The target was the DNA mismatch repair protein MutT from Cloacibacillus: MAEIWDLYDGNGKRTGGTMTRGEAVPRGFFTLSASAWITDGRGRYIISKRHPAKKFPNLWECTGGGALSGESGLEAAVREVREELGIILAPREGRLIYRTRRDEYRDFYEAWLFRAAVPISSLALQPEEVTEARWASLDEIKSMRKSGLLHPLLDYLDELPS

The starting nanobody, numbered sequentially along its chain, was: QVQLQESGGGLVQPGGSLRLSCAASGLTFSDYAMGWFRQAPGKEREFVAMIWRSPSLTDYADSVKGRFTISRDNGKNTVYLQMDSLKPEDTAVYYCAALDLLTGGDVTDEDNYSWGQGTQVTVSS

All structures and binding outcomes described here were computed predictions, not measurements.

With Asp31→Pro in CDR1 and Arg53→Lys in CDR2, the first variant was predicted to bind far worse than the starting design, which served as the template. Asp31 had formed a salt bridge with target Arg14. Arg53 had paired with target Asp6, rested against Arg14 and Ser72, and hydrogen-bonded to the Glu71 backbone. The variant could not be placed reliably on the target, and the two replacements' shares in the loss could not be separated.

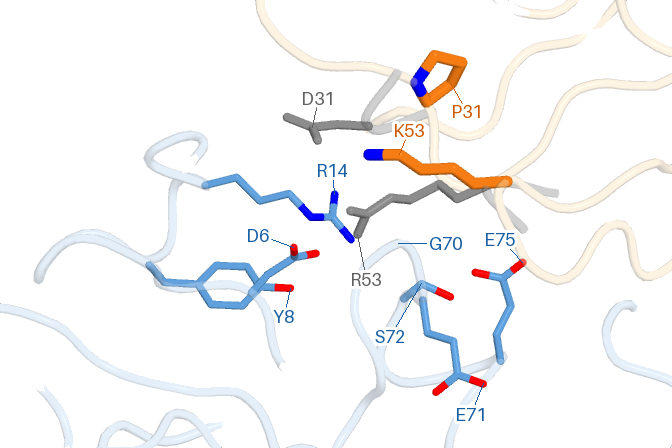
Asp31→Pro and Arg53→Lys, with old side chains in gray, new ones in orange, and target residues including Asp6, Arg14 and Glu71 in blue. Here and below, any dashes link polar atoms that lie close in one sampled model; the discussion ignores those that don't recur across predictions.

The computed verdict on Trp52→Met, in CDR2, was strongly detrimental. The tryptophan had lain against target Leu74, Glu75, Pro91 and Arg92, and with methionine no dependable binding arrangement emerged. A thin, flexible chain probably could not cover this helical surface as a broad ring did.

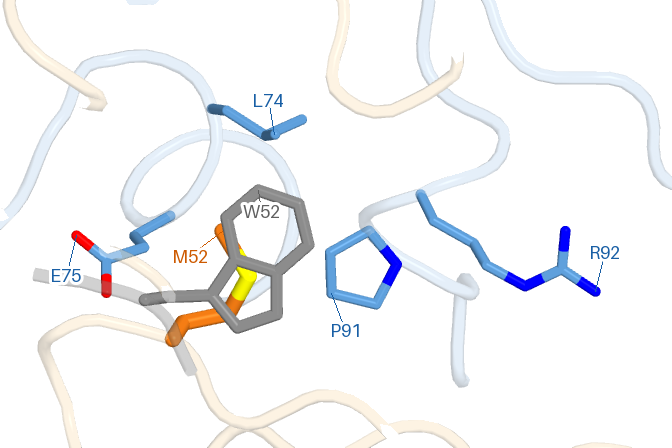
Trp52→Met beside target Leu74, Glu75, Pro91 and Arg92.

When the binder carried Leu57→Asn, its predicted affinity fell. This CDR2 leucine had contacted target Glu75 and Pro91, on the same patch as binder Trp52. The variant's position on the target was uncertain, but a polar amide was plausibly a poorer partner for the nonpolar proline ring.

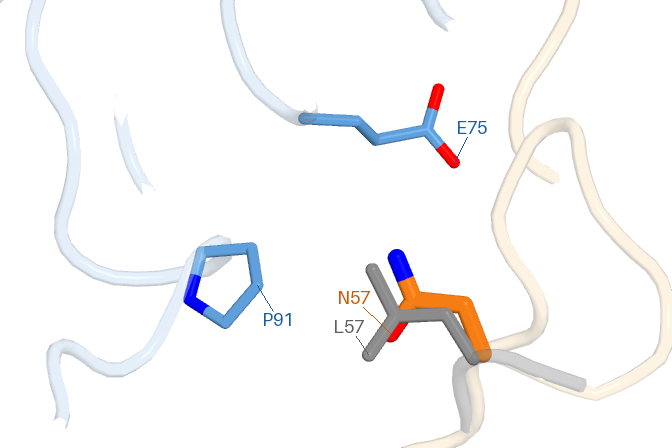
Leu57→Asn, laid onto the template's pose, with target Glu75 and Pro91.

Leu101→Gln, in CDR3, was modelled as unfavorable for binding. Glutamine kept the leucine's contact with target Ser72 and added a hydrogen bond to it, while binder Asp59 gained one to the backbone of target Arg92. However, the backbone hydrogen bond between binder Val107 and target Gly94 disappeared, so the local gain may have come at the expense of the loop's fit.

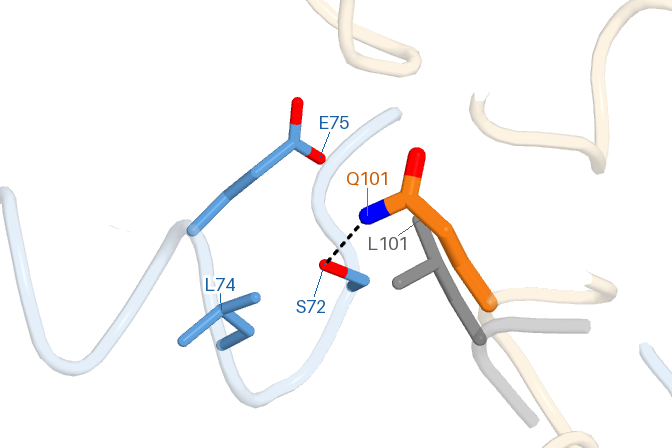
Leu101→Gln near target Ser72, Leu74 and Glu75.

Against Arg53→Gly, the template remained by far the better predicted binder. Glycine removed the side chain that had reached target Asp6, Arg14, Glu71 and Ser72, and no trustworthy complex was obtained. The arginine appeared valuable despite lying near the like charge of target Arg14, although glycine may also have loosened CDR2.

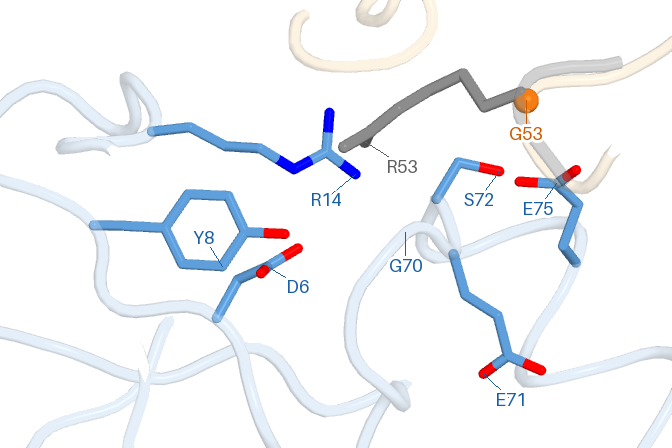
Arg53→Gly with target Asp6, Arg14, Glu71, Ser72 and Glu75.

Asp31→Trp was judged highly detrimental to predicted binding. It exchanged the carboxylate that had paired with target Arg14 for a bulky neutral ring, and the binder's placement became unclear. Loss of the charge pair was a possible cause shared with the earlier proline variant.

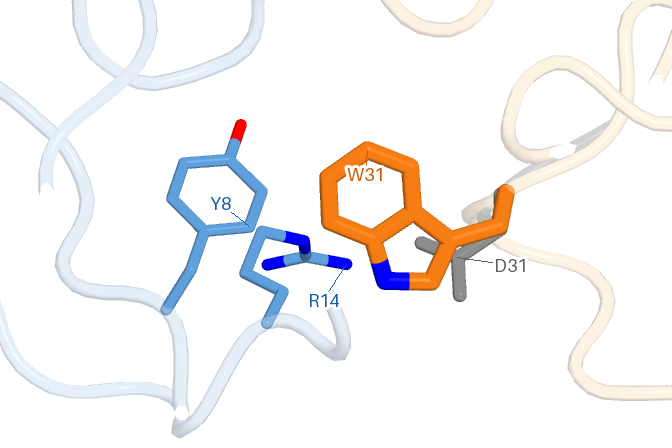
Asp31→Trp, laid onto the template's pose, with target Tyr8 and Arg14.

When the binder carried Trp52→Tyr together with Leu102→Asp in CDR3, its predicted affinity rose. Tyrosine kept an aromatic ring against target Leu74, Glu75 and Pro91 and made a hydrogen bond to the Arg92 backbone. Asp102 retained the leucine's backbone hydrogen bond to target Arg99.

Nearby, binder Asp59 gained contact with target Pro91 and a hydrogen bond to the Arg92 backbone, and binder Arg53 switched its salt bridge from target Asp6 to Glu75. Binder Ser30 lost its hydrogen bond to target Arg14, and binder Asp106 its salt bridge with target Arg95. Better engagement of the Arg92 backbone was a plausible explanation, but neither replacement could be credited alone. Both were carried forward in the new template.

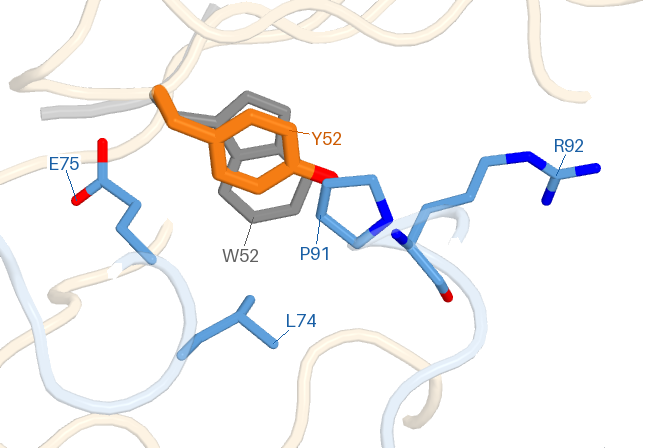
Trp52→Tyr beside target Leu74, Glu75, Pro91 and Arg92.

Tyr52→Asn was computed to be very unfavorable. It removed the ring that had covered target Leu74, Glu75 and Pro91 and reached the Arg92 backbone, leaving no reliable binding mode. Together with the methionine result, this suggested that the position needed a large aromatic side chain.

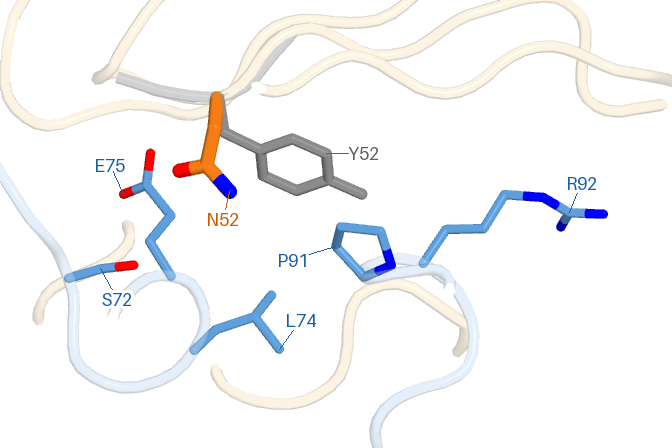
Tyr52→Asn, laid onto the template's pose, with target Leu74, Glu75, Pro91 and Arg92.

Leu101→Asn left the template much the stronger binder in the prediction. Where leucine had sat against target Ser72, asparagine only grazed Ser72 and Glu75. Binder Tyr52 also lost target Leu74, and binder Arg53 lost its packing against target Arg14 and its salt bridge with Glu75. Both amides had now fared worse than leucine, which perhaps helped to seat the surrounding loops.

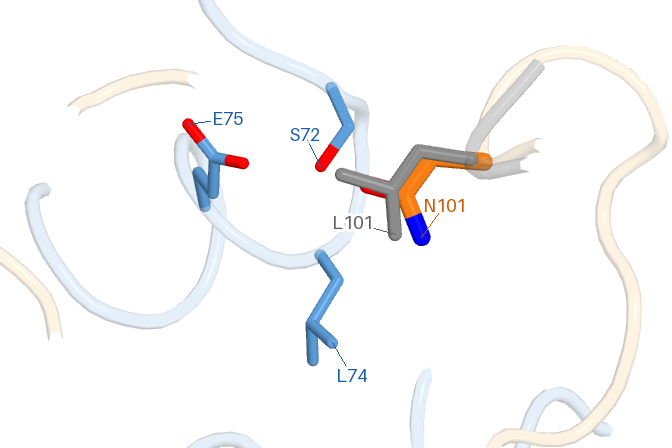
Leu101→Asn near target Ser72, Leu74 and Glu75.

For Asp100→Arg with Val107→Ala, both in CDR3, the predicted verdict was detrimental. Arginine turned a salt bridge with target Lys13 into a close approach of two positive charges. Alanine still touched target Arg92 but lacked the valine's reach to Leu74. Binder Tyr52 lost that leucine too, and hydrogen bonds from binder Asp59 to target Arg92 and from binder Asp102 to target Arg99 disappeared. Repulsion, thinner packing or both could have been responsible.

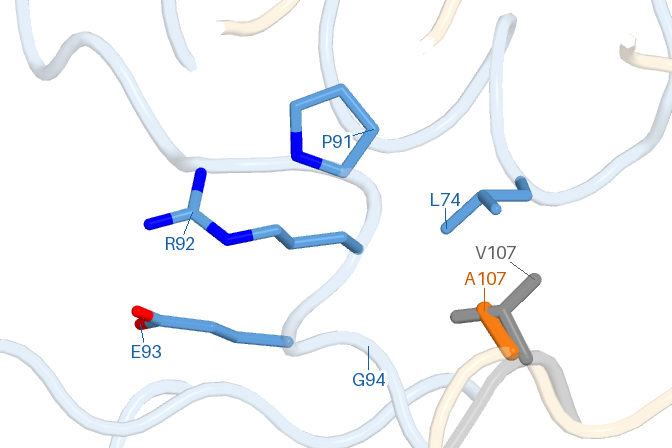
Val107→Ala with target Leu74, Arg92 and Gly94.

With Thr103→Ser in CDR3, the binder's expected affinity held about steady, and the template was kept. Threonine had only brushed target Lys13 and Arg99, and serine brushed Lys13 alone, so the missing methyl group probably had little to do. The salt bridge from binder Arg53 to target Glu75 was lost without evident cost.

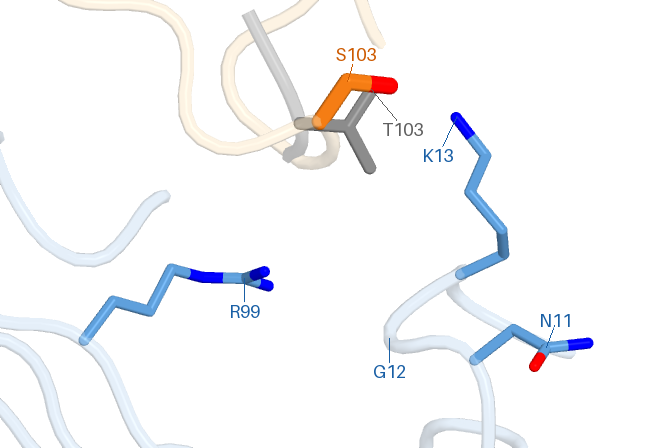
Thr103→Ser near target Lys13 and Arg99.

The pairing of Leu101→Phe and Asp102→Thr was predicted to be unfavorable. Phenylalanine kept target Ser72 and reached Leu74 as well, but binder Val107 lost its own contact with that leucine. Threonine gave up the backbone hydrogen bond to target Arg99, merely skimming it and Gly12, and binder Arg53 lost its salt bridge with target Glu75. The larger ring may have displaced part of CDR3, though its effect was not isolated.

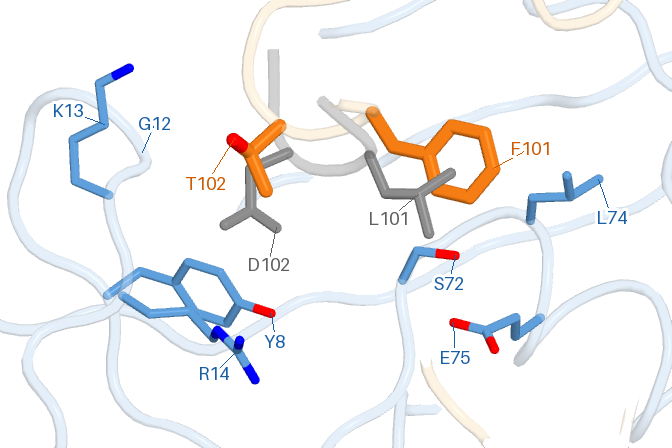
Leu101→Phe and Asp102→Thr with target Gly12, Ser72, Leu74 and their neighbors.

The Asp106→Ser variant outperformed the template as a predicted binder. This CDR3 aspartate had lain against target Arg95 but no longer formed a salt bridge with it. Serine preserved the contact and added a hydrogen bond to the backbone of target Leu96, suggesting that a small hydroxyl suited this strand better than a charge. Elsewhere, binder Asp31 gained a salt bridge with target Lys13, while binder Arg53 lost its bridge with target Glu75. This variant became the template.

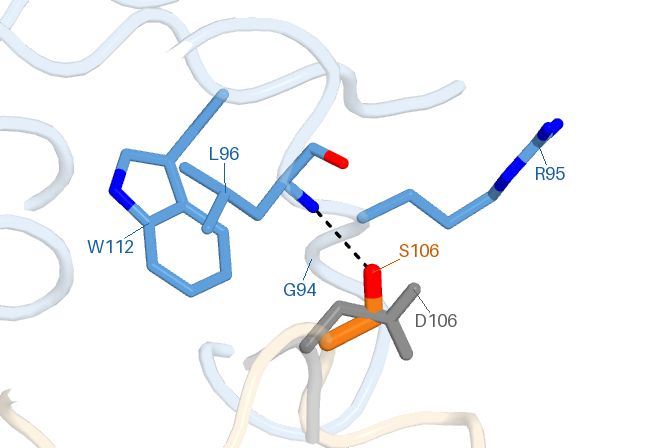
Asp106→Ser beside target Gly94, Arg95, Leu96 and Trp112.

Tyr52→Trp combined with Val107→Leu was rated severely detrimental to modelled binding. Tryptophan covered the same patch as tyrosine but lacked its hydrogen bond to the target Arg92 backbone. Leucine kept target Leu74 and Arg92 and traded Gly94 for Trp112. On either side of it, binder Ser106 lost its bond to target Leu96 and binder Thr108 its contact with target Glu93; binder Asp31 also parted from target Lys13. The extra bulk may have lifted this stretch of CDR3, but either replacement could have contributed.

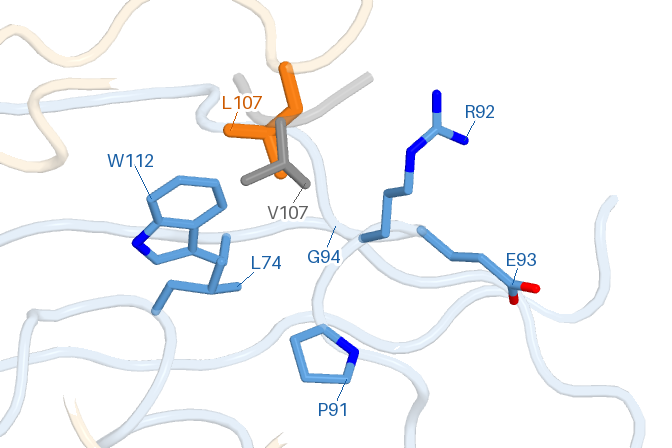
Val107→Leu with target Leu74, Arg92, Gly94 and Trp112.

When Thr108→Pro was introduced in CDR3, computed affinity increased. Proline rested against target Glu93 and Arg95 just as threonine had, while neighboring Val107 exchanged its packing against target Gly94 for a hydrogen bond between their backbones. By restricting the backbone, proline may have held the loop in a shape suited to that bond. It was adopted into the template.

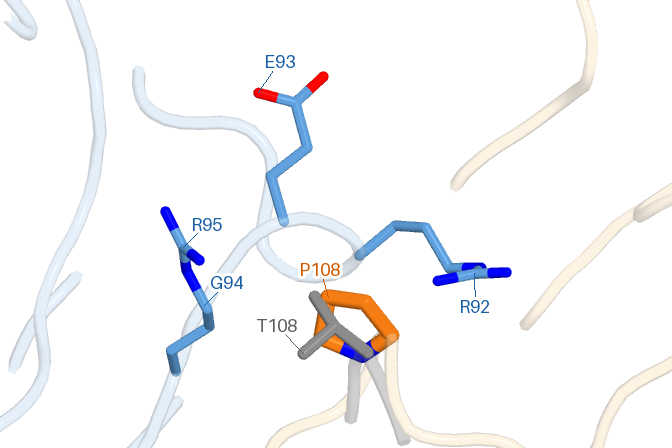
Thr108→Pro beside target Arg92, Glu93, Gly94 and Arg95.

Gly104→Asn, in CDR3, had an unfavorable predicted effect. The glycine backbone had hydrogen-bonded to target Arg99, whereas asparagine made only glancing contact with Arg99 and Trp112. The bond possibly depended on a backbone conformation that glycine adopted more easily.

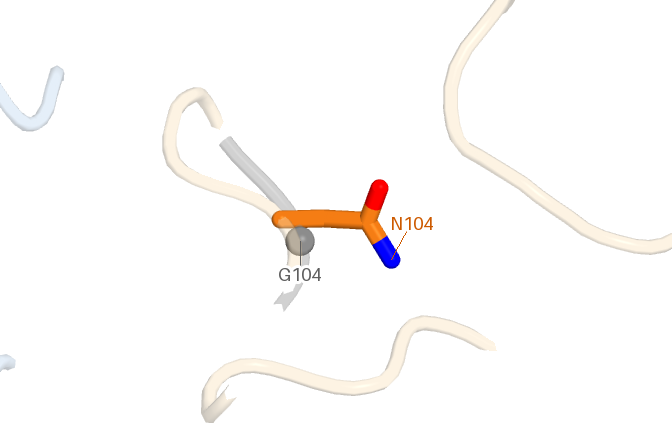
Gly104→Asn, with no target residue close enough to be drawn.

When Tyr52→Trp and Asp102→Leu restored two starting residues, the template remained the better predicted binder. Tryptophan again lacked the hydrogen bond to the target Arg92 backbone. Leucine settled against target Tyr8, where aspartate had by then made only faint contacts. Binder Arg53 lost its packing against target Arg14, binder Asp59 lost target Pro91, and binder Ser30 bonded to Arg14 through its side chain instead of its backbone. The result supported Tyr52 and Asp102 as a pair, still without separating them.

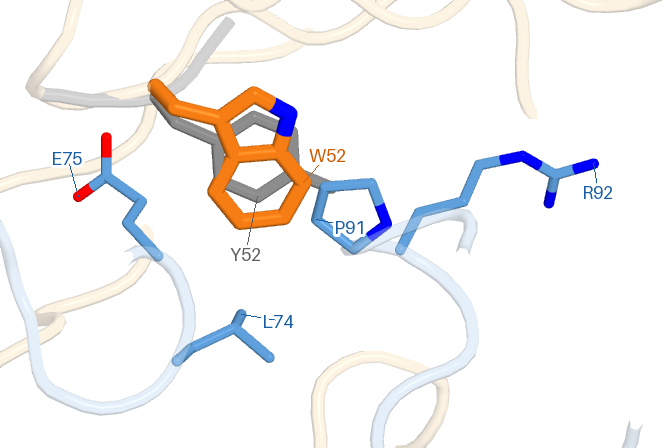
Tyr52→Trp beside target Leu74, Glu75, Pro91 and Arg92.

The modelled verdict on Gly104→Phe was strongly detrimental. The ring lay against target Arg99, but the glycine's backbone hydrogen bond was gone. Binder Arg53 gained a hydrogen bond to the target Gly70 backbone and a salt bridge with Glu75, while binder Ser30, Tyr52 and Asp59 lost interactions with target Arg14, Leu74 and Arg92, respectively. As with asparagine, a side chain here seemed to disturb the loop, this time with effects across the interface.

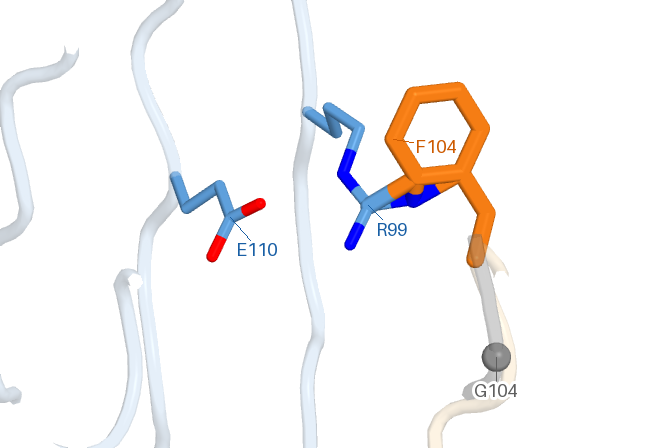
Gly104→Phe near target Arg99 and Glu110.

The best design overall carried Trp52→Tyr, Leu102→Asp, Asp106→Ser and Thr108→Pro. It was predicted to bind far better than the starting nanobody, with a confidently modelled interface, and its sequence was: QVQLQESGGGLVQPGGSLRLSCAASGLTFSDYAMGWFRQAPGKEREFVAMIYRSPSLTDYADSVKGRFTISRDNGKNTVYLQMDSLKPEDTAVYYCAALDLDTGGSVPDEDNYSWGQGTQVTVSS

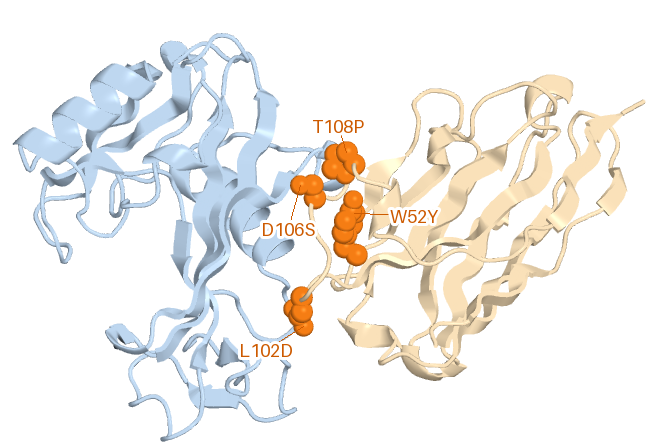
The whole final complex, with the target in pale blue, the binder in pale orange and the side chains that differ from the start as orange spheres.

Taken together, the predictions favored a binder that covered target Leu74, Glu75, Pro91 and Arg92 and hydrogen-bonded to the target backbone at Arg92, Gly94 and Leu96. In CDR2, that meant an aromatic ring at position 52, best as tyrosine accompanied by Asp102 in CDR3, along with a long arginine at 53 and a nonpolar leucine at 57. In CDR3, they favored leucine at 101, glycine at 104, a small hydroxyl at 106 and proline at 108, while position 103 accepted serine or threonine. Valine looked the safest choice at 107, although its smaller and larger alternatives were tested only alongside other replacements.

The favored design also met the target's basic residues with acids: binder Asp31 with target Arg14, binder Asp100 with target Lys13, and binder Glu110, which was never varied, with target Arg92. The predictions argued against giving up the acids at 31 and 100, stripping the side chain from 53, placing a nonaromatic residue at 52 or an amide at 57 or 101, and adding a side chain at 104. A new local contact was generally not enough when the backbone hydrogen bonds of CDR3 were lost with it.